Designing a minibinder for a peptidase M24 domain

A tyrosine on one of the target's helices is the landmark of this site, with methionine and leucine side chains beside it and acidic loop and strand residues farther off. The target is a peptidase M24 domain-containing protein from Bacillota, and the binder is a 73-residue miniprotein.

Target sequence: MNNLTMQNLNRKTMQYLINNISVGMSLKEIKDMCEKYMLENGADSFWYWNVGALIFSGDETTMSISGKRYKVANRIITNNDIITIDLSPQNNKYWGDFARTIIIENSKVINDINNIQNQEWKNGLLMEKYLHERLI

Starting binder: GNELANIELLDVKRRPGGIASVFVRQRGEDLELRVEKKDVRAIADFLAANIERKGLGKDPRLQEYLKALRAMA

Predicted starting complex, target first:
């Protein structure tokens, strides 16, 4: 086991979330689902202030919020929404750090960045892509 | 999370092949993003919106970088 094991868990957790997220879920439900999945699939704790999944939506995605003070907002996923997910699984001394943005338009998860209609959201995902490619 | 909100624009340089080098600081780390021409306008618009949101729209150095970046679009 190494840090790559925890990063692979992050990729699996994100895919699990993408496959199961829907309009009407609360941010708390999403947080709990991600954290449960990580604990069932190889994490033993969460390294970032004991938070495994930080979930933000809408205008929260443009805010800087400390993990120490993080409390999941009382919000519901809407038919046109932007959600950011930040995952912090740990097993023993090994840890992962992974963030991704999910776009929902007309009640559908948009998986292809070219199909995003909201230009500001599309611009953000292009930036995220360049940030991630930089770290390869 | 909020990692897109915490990006600071540091510099912009033209590279061969229509590539724009966009230098940013994220979580205390300085990064070079090599942005392809087709994406330059979108990245410039993102950075401009982020700069305005932070109340930095009057910073002449940041506006100079945005102008240079948009010229590469």
């Amino acid at each position: 086991m190494n840090n790559l094991t925890m990063q692979n868990l992050n990729r699996k957790t994100m895919q699990y979330l993408i496959n199961n997220i829907s309009v009407g879920m609360s941010l708390k439900e999403i947080k709990d689902m991600c954290e449960k999945y990580m604990l069932e699939n190889g994490a033993d704790s969460f390294w970032y202030w004991n938070v495994g999944a930080l979930i933000f939506s809408g205008d929260e995605t443009t805010m800087s919020i400390s993990g120490k003070r993080y409390k999941v907002a009382n919000r519901i996923i809407t038919n046109n929404d932007i959600i950011t997910i930040d995952l912090s699984p740990q097993n023993n001394k090994y840890w992962g750090d992974f963030a991704r943005t999910i776009i929902i338009e007309n009640s559908k998860v948009i998986n292809d960045i070219n199909n995003i209609q909201n230009q500001e959201w599309k611009n953000g995902l292009l930036m995220e892509k360049y940030l991630h490619e930089r770290l390869i | 999370g909020n990692e897109l909100a915490n990006i600071e624009l540091l510099d912009v340089k033209r590279r061969p092949g229509g590539i724009a080098s966009v230098f940013v600081r994220q979580r205390g780390e300085d990064l070079e993003l090599r942005v392809e021409k087709k994406d330059v306008r979108a990245i410039a618009d993102f950075l401009a919106a982020n700069i305005e949101r932070k109340g930095l729209g009057k910073d002449p150095r940041l506006q100079e970088y945005l102008k240079a970046l948009r010229a590469m679009a």

Every structure and every verdict on binding here comes from computation, not experiment. All substitutions are in the binder. Each variant is built on the reference, the best design so far, and compared with it.

1. Consider Ile7Leu/Ala42Ile/Phe46Met. Binder Ile7 rests on target Met127, Ala42 grazes target Asn123 and Leu126, and Phe46 lies across target Asn123, Gly124 and Met127. Does the variant raise, lower or preserve binding? It lowers predicted binding sharply, and no reliable pose emerges. Losing a flat ring over the target's glycine or crowding position 42 could be responsible, but the substitutions cannot be judged separately.

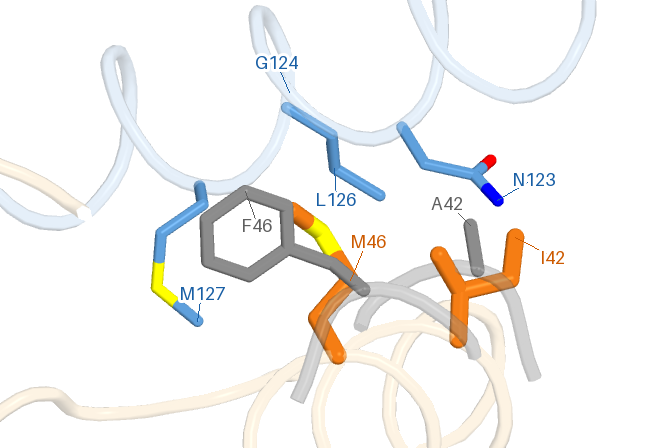
Phe46Met and Ala42Ile near target Asn123, Gly124, Leu126 and Met127, with old side chains gray, new ones orange and target residues blue, as in all close-ups. Here and below, any dashes link polar atoms that lie close in one sampled model; only those that persist from model to model count as bonds in the text.

2. Binder Leu4 contacts target Gly124, Met127 and Glu128, Asp39 packs against and hydrogen-bonds to target Tyr130, and Leu47 brushes target Met127. Is Leu4Thr/Asp39Arg/Leu47Lys likely to hurt the interaction? Yes, the prediction is far worse, with no dependable placement of the binder. Two leucines turn polar and a charge is reversed beside the tyrosine, and any of these might disrupt the fit.

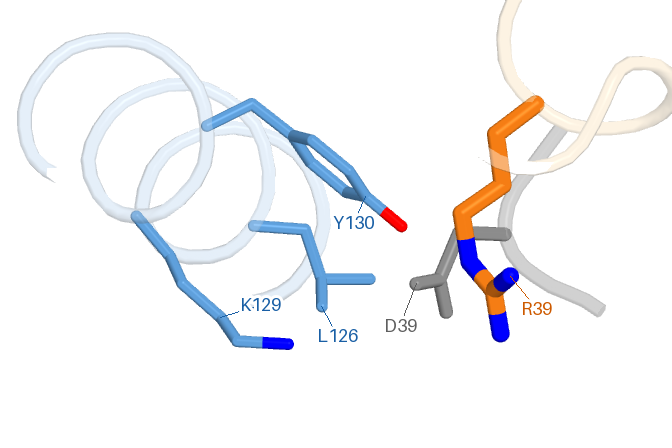
Asp39Arg, laid onto the reference pose, with target Leu126, Lys129 and Tyr130.

3. Binder Glu3 just reaches target Ala99, Ala5 sits on target Thr62, and Asn50 has no lasting contact. If we make Glu3Thr/Ala5Gln/Asn50Val, do we lose affinity? No, predicted affinity rises greatly, and this becomes the reference. The pose shifts: Thr3 meets target Asp86, Val50 covers target Thr62, and Gln5 packs against target Phe56, Thr61 and Met63 while hydrogen-bonding to the backbone of Glu60 and Thr61. The binder's first two residues also gain backbone hydrogen bonds to target Asp86, Asp97 and His132. A better-seated N-terminal loop probably helps, though the credit belongs to the set.

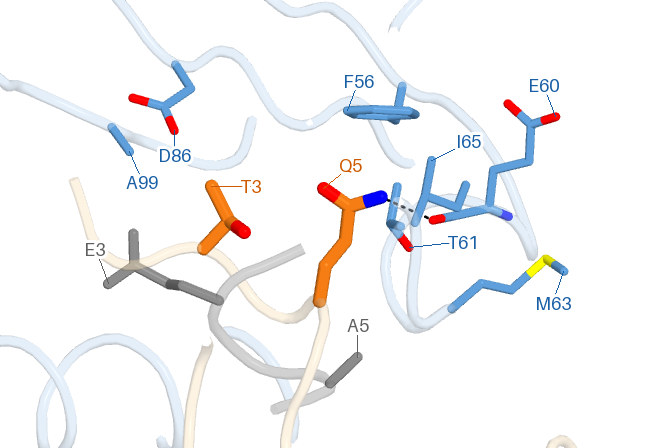
Ala5Gln and Glu3Thr with target Phe56, Glu60, Thr61, Met63, Asp86 and Ala99.

4. Binder Arg34 leans on target Leu135, the Glu36 backbone hydrogen-bonds to target Tyr130, and Asp39 bonds to that tyrosine while touching target Leu126. Is Arg34Asp/Glu36Val/Asp39Leu likely to gain or lose affinity? It is predicted to lose a great deal, and its pose is uncertain. Leucine cannot replace the aspartate's hydrogen bond, which is one possible cause among the three changes.

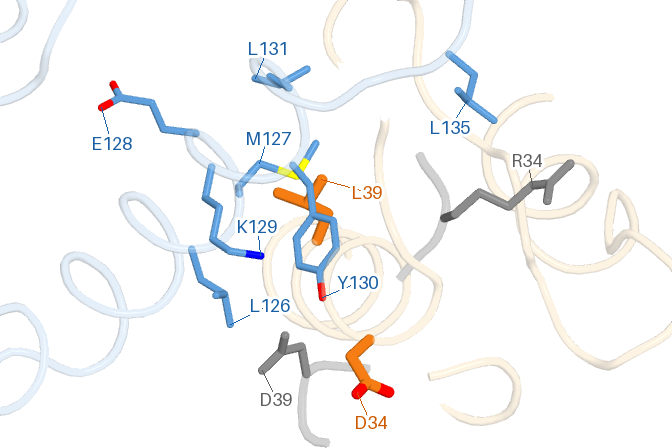
Asp39Leu and Arg34Asp, laid onto the reference pose, with target Leu126, Tyr130 and Leu135.

5. Binder Gln26, on the second strand, now only skims target Leu131. Relative to the reference, is Gln26Asn a tighter or a looser binder? Looser, as modelled. Asn26 skims the same leucine, so the local contact does not explain the loss. The cause may be indirect, since binder Asn6 gives up hydrogen bonds to the backbone of target Met63 and Ile65, although it gains one to Ser64.

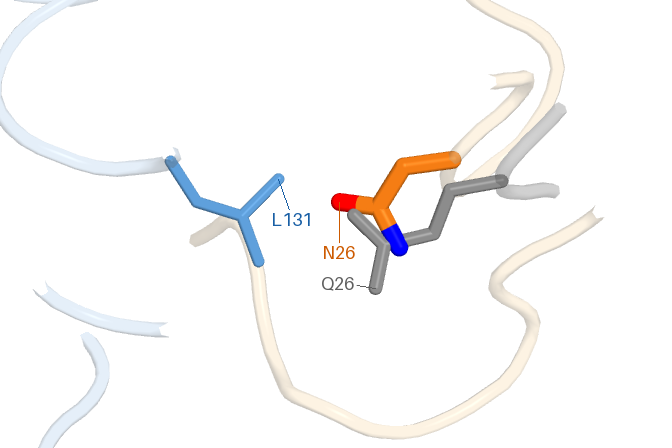
Gln26Asn beside target Leu131.

6. Binder Gly1 hydrogen-bonds through its backbone to target Asp86 and Asp97. Does Gly1Arg improve binding? No, it makes predicted binding worse. Arg1 keeps the bond to Asp97 and adds a salt bridge there, but loses Asp86. Binder Val50 also leaves target Thr62, and Arg53 leaves target Asp59. Glycine's small size probably lets the chain's tip reach both aspartates.

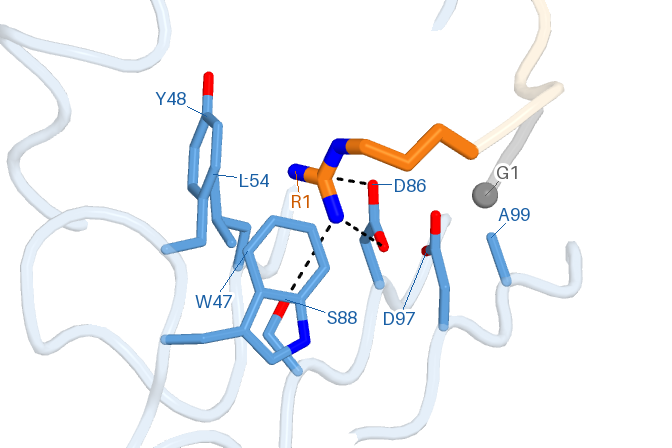
Gly1Arg among target Trp47, Tyr48, Asp86 and Asp97.

7. Consider Gln26Val, again replacing the binder glutamine that skims target Leu131. Does it raise, lower or preserve binding? It lowers predicted binding sharply. Val26 makes the same faint contact, while binder Asn2 and Asn6 lose backbone bonds to target His132 and Met63, and other contacts appear. Both shorter replacements fare worse, so glutamine's length may matter, but its own contacts do not show why.

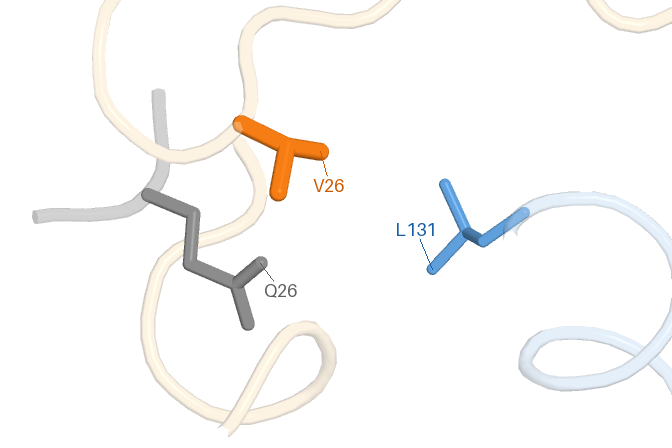
Gln26Val beside target Leu131.

8. Binder Leu4 and Phe46 both cover target Gly124 and Met127, Phe46 also reaches target Thr62 and Asn123, and the Glu36 backbone bonds to target Tyr130. Is Leu4Lys/Glu36Ala/Phe46Arg likely to hurt the interaction? Yes, it is predicted to hurt badly, leaving no trustworthy pose. Burying two positive charges against a largely nonpolar patch is a plausible cause, though neither is tested alone.

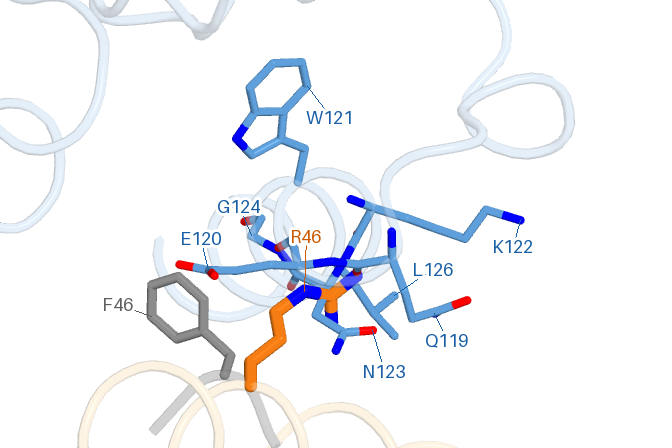
Phe46Arg, laid onto the reference pose, near target Glu120, Asn123, Gly124 and Leu126.

9. Binder Asp39, on the helix, packs against target Leu126 and Tyr130 and hydrogen-bonds to the tyrosine. If we make Asp39Leu alone, do we lose affinity? Yes, computed affinity falls steeply, and the binder finds no convincing position. This substitution could by itself account for variant 4. Leucine resembles aspartate in shape, which suggests that the polar carboxylate is what counts.

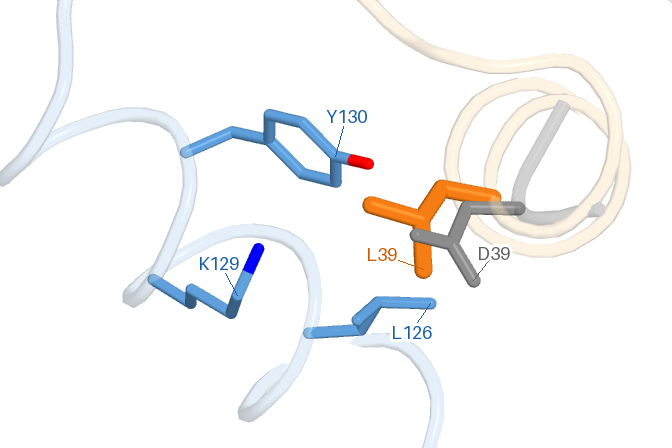
Asp39Leu, laid onto the reference pose, with target Leu126, Lys129 and Tyr130.

10. Binder Asn2 hydrogen-bonds to target Arg134 and, through its backbone, to target His132. Is Asn2Tyr likely to gain or lose affinity? It is predicted to gain, and it becomes the reference. Tyr2 keeps the His132 bond and packs against Arg134, a natural partner for an aromatic ring. Binder Thr3 gains hydrogen bonds to target Thr101 and Glu128, while Leu4 withdraws from target Met127 and Glu128. The benefit may lie partly in this resettling of the loop.

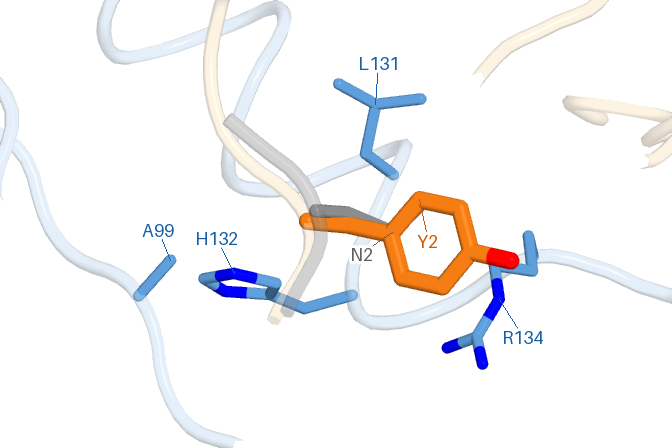
Asn2Tyr with target Ala99, Leu131, His132 and Arg134.

11. Binder Arg27, in a loop, forms a salt bridge with target Asp97. Relative to the reference, is Arg27Tyr tighter or looser? Looser, by prediction. Tyr27 finds no stable partner, and binder Thr3 loses its bonds to target Thr101 and Glu128. A neutral ring seems a poor replacement for a positive charge facing this acidic patch.

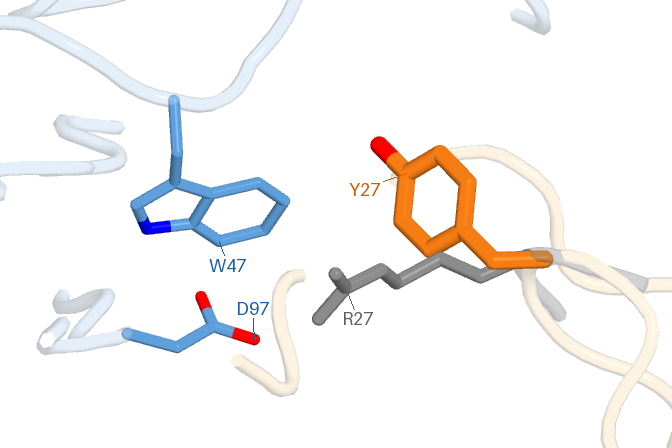
Arg27Tyr near target Trp47 and Asp97.

12. Binder Ala42 lightly touches target Asn123 and Leu126. Does Ala42Ser improve binding? No, modelled binding is worse. Ser42 does hydrogen-bond to Asn123, but binder Thr3 again loses target Thr101 and Glu128. Serine favors helices less than alanine and must shed water to enter an interface, costs that the new bond may not repay.

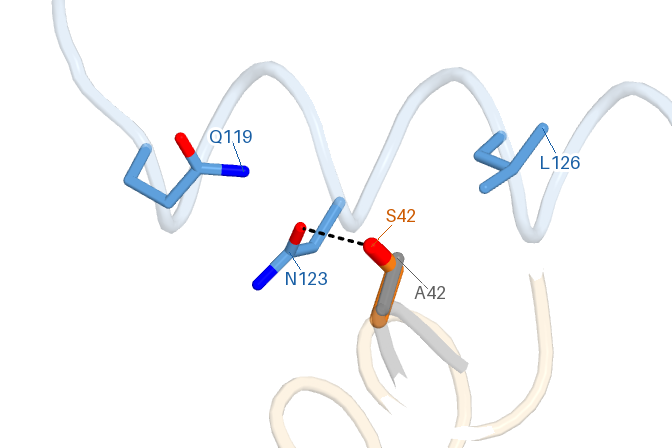
Ala42Ser with target Gln119, Asn123 and Leu126.

13. Consider Asp39Ala/Ile43Val/Ala49Gln. Binder Asp39 bonds to target Tyr130, Ile43 nestles against target Leu126, Met127 and Tyr130, and Ala49 touches target Glu120. Does the variant raise, lower or preserve binding? It lowers predicted binding drastically, with no reliable pose. Losing the carboxylate is a likely contributor, given variant 9, but the smaller valine and larger glutamine may add to the damage.

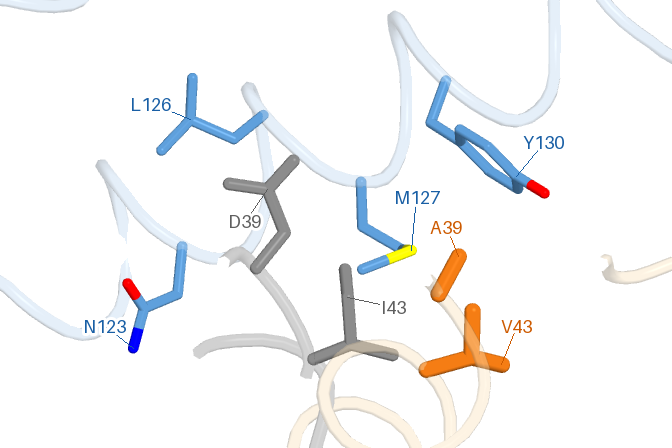
Ile43Val and Asp39Ala with target Asn123, Leu126, Met127 and Tyr130.

14. Binder Asp39 still contacts target Leu126 and hydrogen-bonds to target Tyr130. Is Asp39Thr likely to hurt the interaction? Yes, the predicted loss is large, and the pose is again unresolved. Threonine can form hydrogen bonds, so polarity alone seems insufficient. The aspartate's charge or geometry is probably needed.

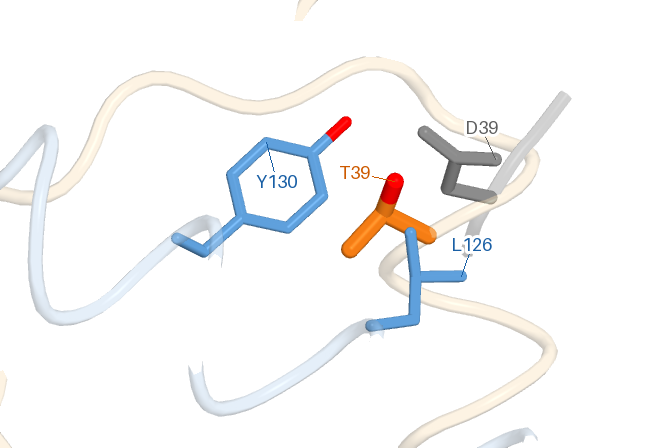
Asp39Thr, laid onto the reference pose, with target Leu126 and Tyr130.

15. Binder Tyr2 lies against target Arg134, with its backbone bonded to target His132. If we make Tyr2Phe, do we lose affinity? Yes, predicted affinity falls. Phe2 keeps the backbone bond but not the packing on Arg134, and binder Thr3 loses its bonds to target Thr101 and Glu128. The hydroxyl may help position the ring, although it shows no hydrogen bond to the target in the reference.

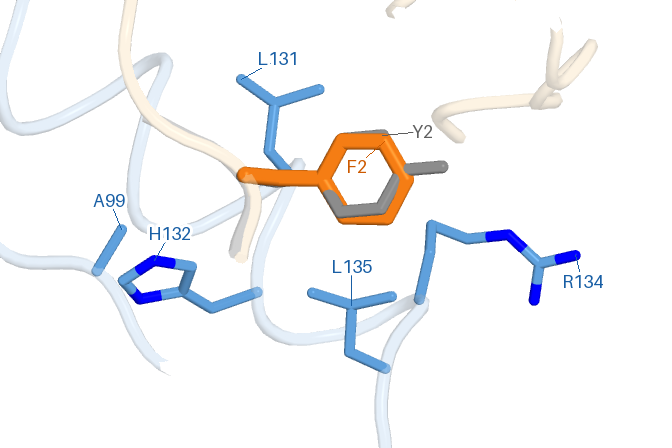
Tyr2Phe with target Leu131, His132, Arg134 and Leu135.

16. Binder Thr3 packs on target Thr84 and Ala99 and bonds to Thr101 and Glu128. Binder Gln5 engages target Phe56, Glu60 and Thr61, and Ala49 touches target Glu120. Is Thr3Ser/Gln5Gly/Ala49Leu likely to gain or lose affinity? A large loss is predicted. Leu49 stays on Glu120, but Ser3 moves to target Thr61 and Met63, and Gly5 makes only backbone bonds. Binder Gly1 and Tyr2 lose their bonds to target Asp86, Asp97 and His132 and find other partners. Smaller side chains probably let the loop slip, though no substitution is isolated.

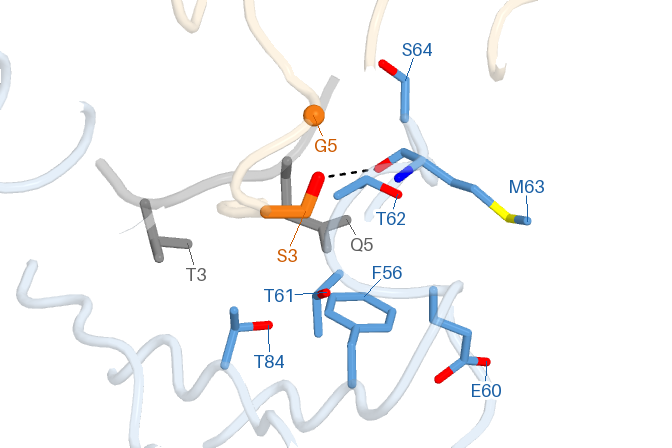
Gln5Gly and Thr3Ser with target Phe56, Glu60, Thr61, Met63, Ser64 and Thr84.

17. Binder Asn6 hydrogen-bonds to target Thr62 and Ser64, Arg27 pairs with target Asp97, and Glu32 packs on target Leu135 and bonds to its backbone. Relative to the reference, is Asn6Thr/Arg27Lys/Glu32Asp tighter or looser? Looser, as computed. Thr6 only grazes its target loop, Lys27 switches to target Asp86, and Asp32 trades Leu135 for a backbone bond to target Arg134. Each replacement is chemically similar but shorter, so lost reach may explain the combined result.

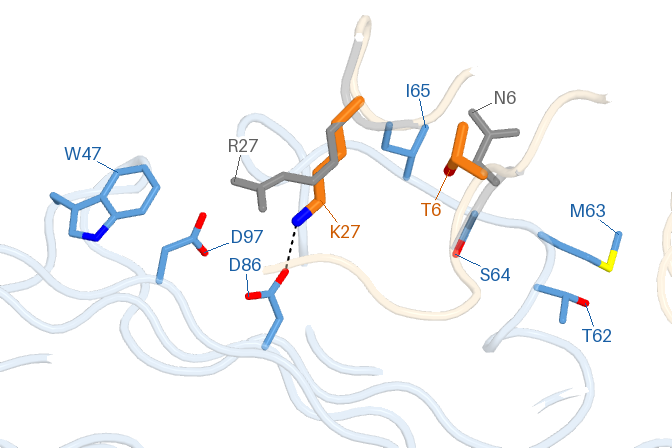
Asn6Thr and Arg27Lys with target Thr62, Ser64, Asp86 and Asp97.

The best design is variant 10, which carries Asn2Tyr/Glu3Thr/Ala5Gln/Asn50Val. It is predicted to bind far better than the start, with a confidently modelled interface.

Final binder: GYTLQNIELLDVKRRPGGIASVFVRQRGEDLELRVEKKDVRAIADFLAAVIERKGLGKDPRLQEYLKALRAMA

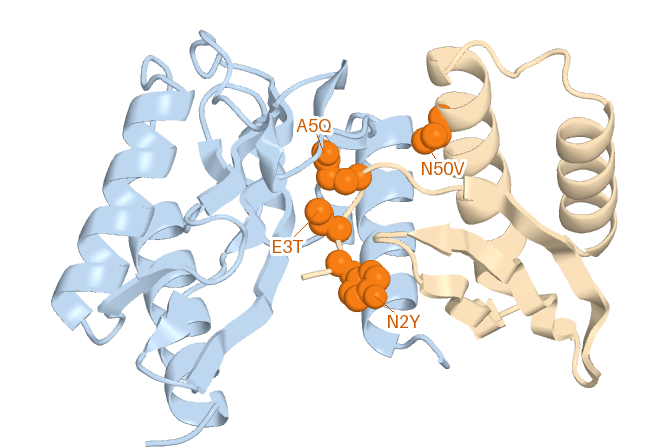
The final complex, with the target pale blue, the binder pale orange and side chains that differ from the start as orange spheres.

Against the target's helix, the predictions favor an aspartate at binder position 39 to hold target Tyr130. Around it, binder Ile7, Leu33, Val35, Ile43 and Phe46 form a nonpolar cover over target Gly124, Leu126, Met127, Tyr130 and Leu131, though none of these binder residues is tested alone.

In the binder's N-terminal loop, they favor glycine at 1 for target Asp86 and Asp97, and tyrosine at 2 for target Arg134. Threonine at 3, bonded to target Thr101 and Glu128, and glutamine at 5, against target Phe56 and Thr61, are supported as a set with valine at 50 on target Thr62. Arginine at binder position 27 suits target Asp97.

The predictions argue against replacing binder Asp39, shortening Gln26, making Ala42 polar or trimming the loop's side chains, and less directly against charges at positions 4 and 46. They give no reason to chase a new salt bridge or hydrogen bond that costs the contacts already in place.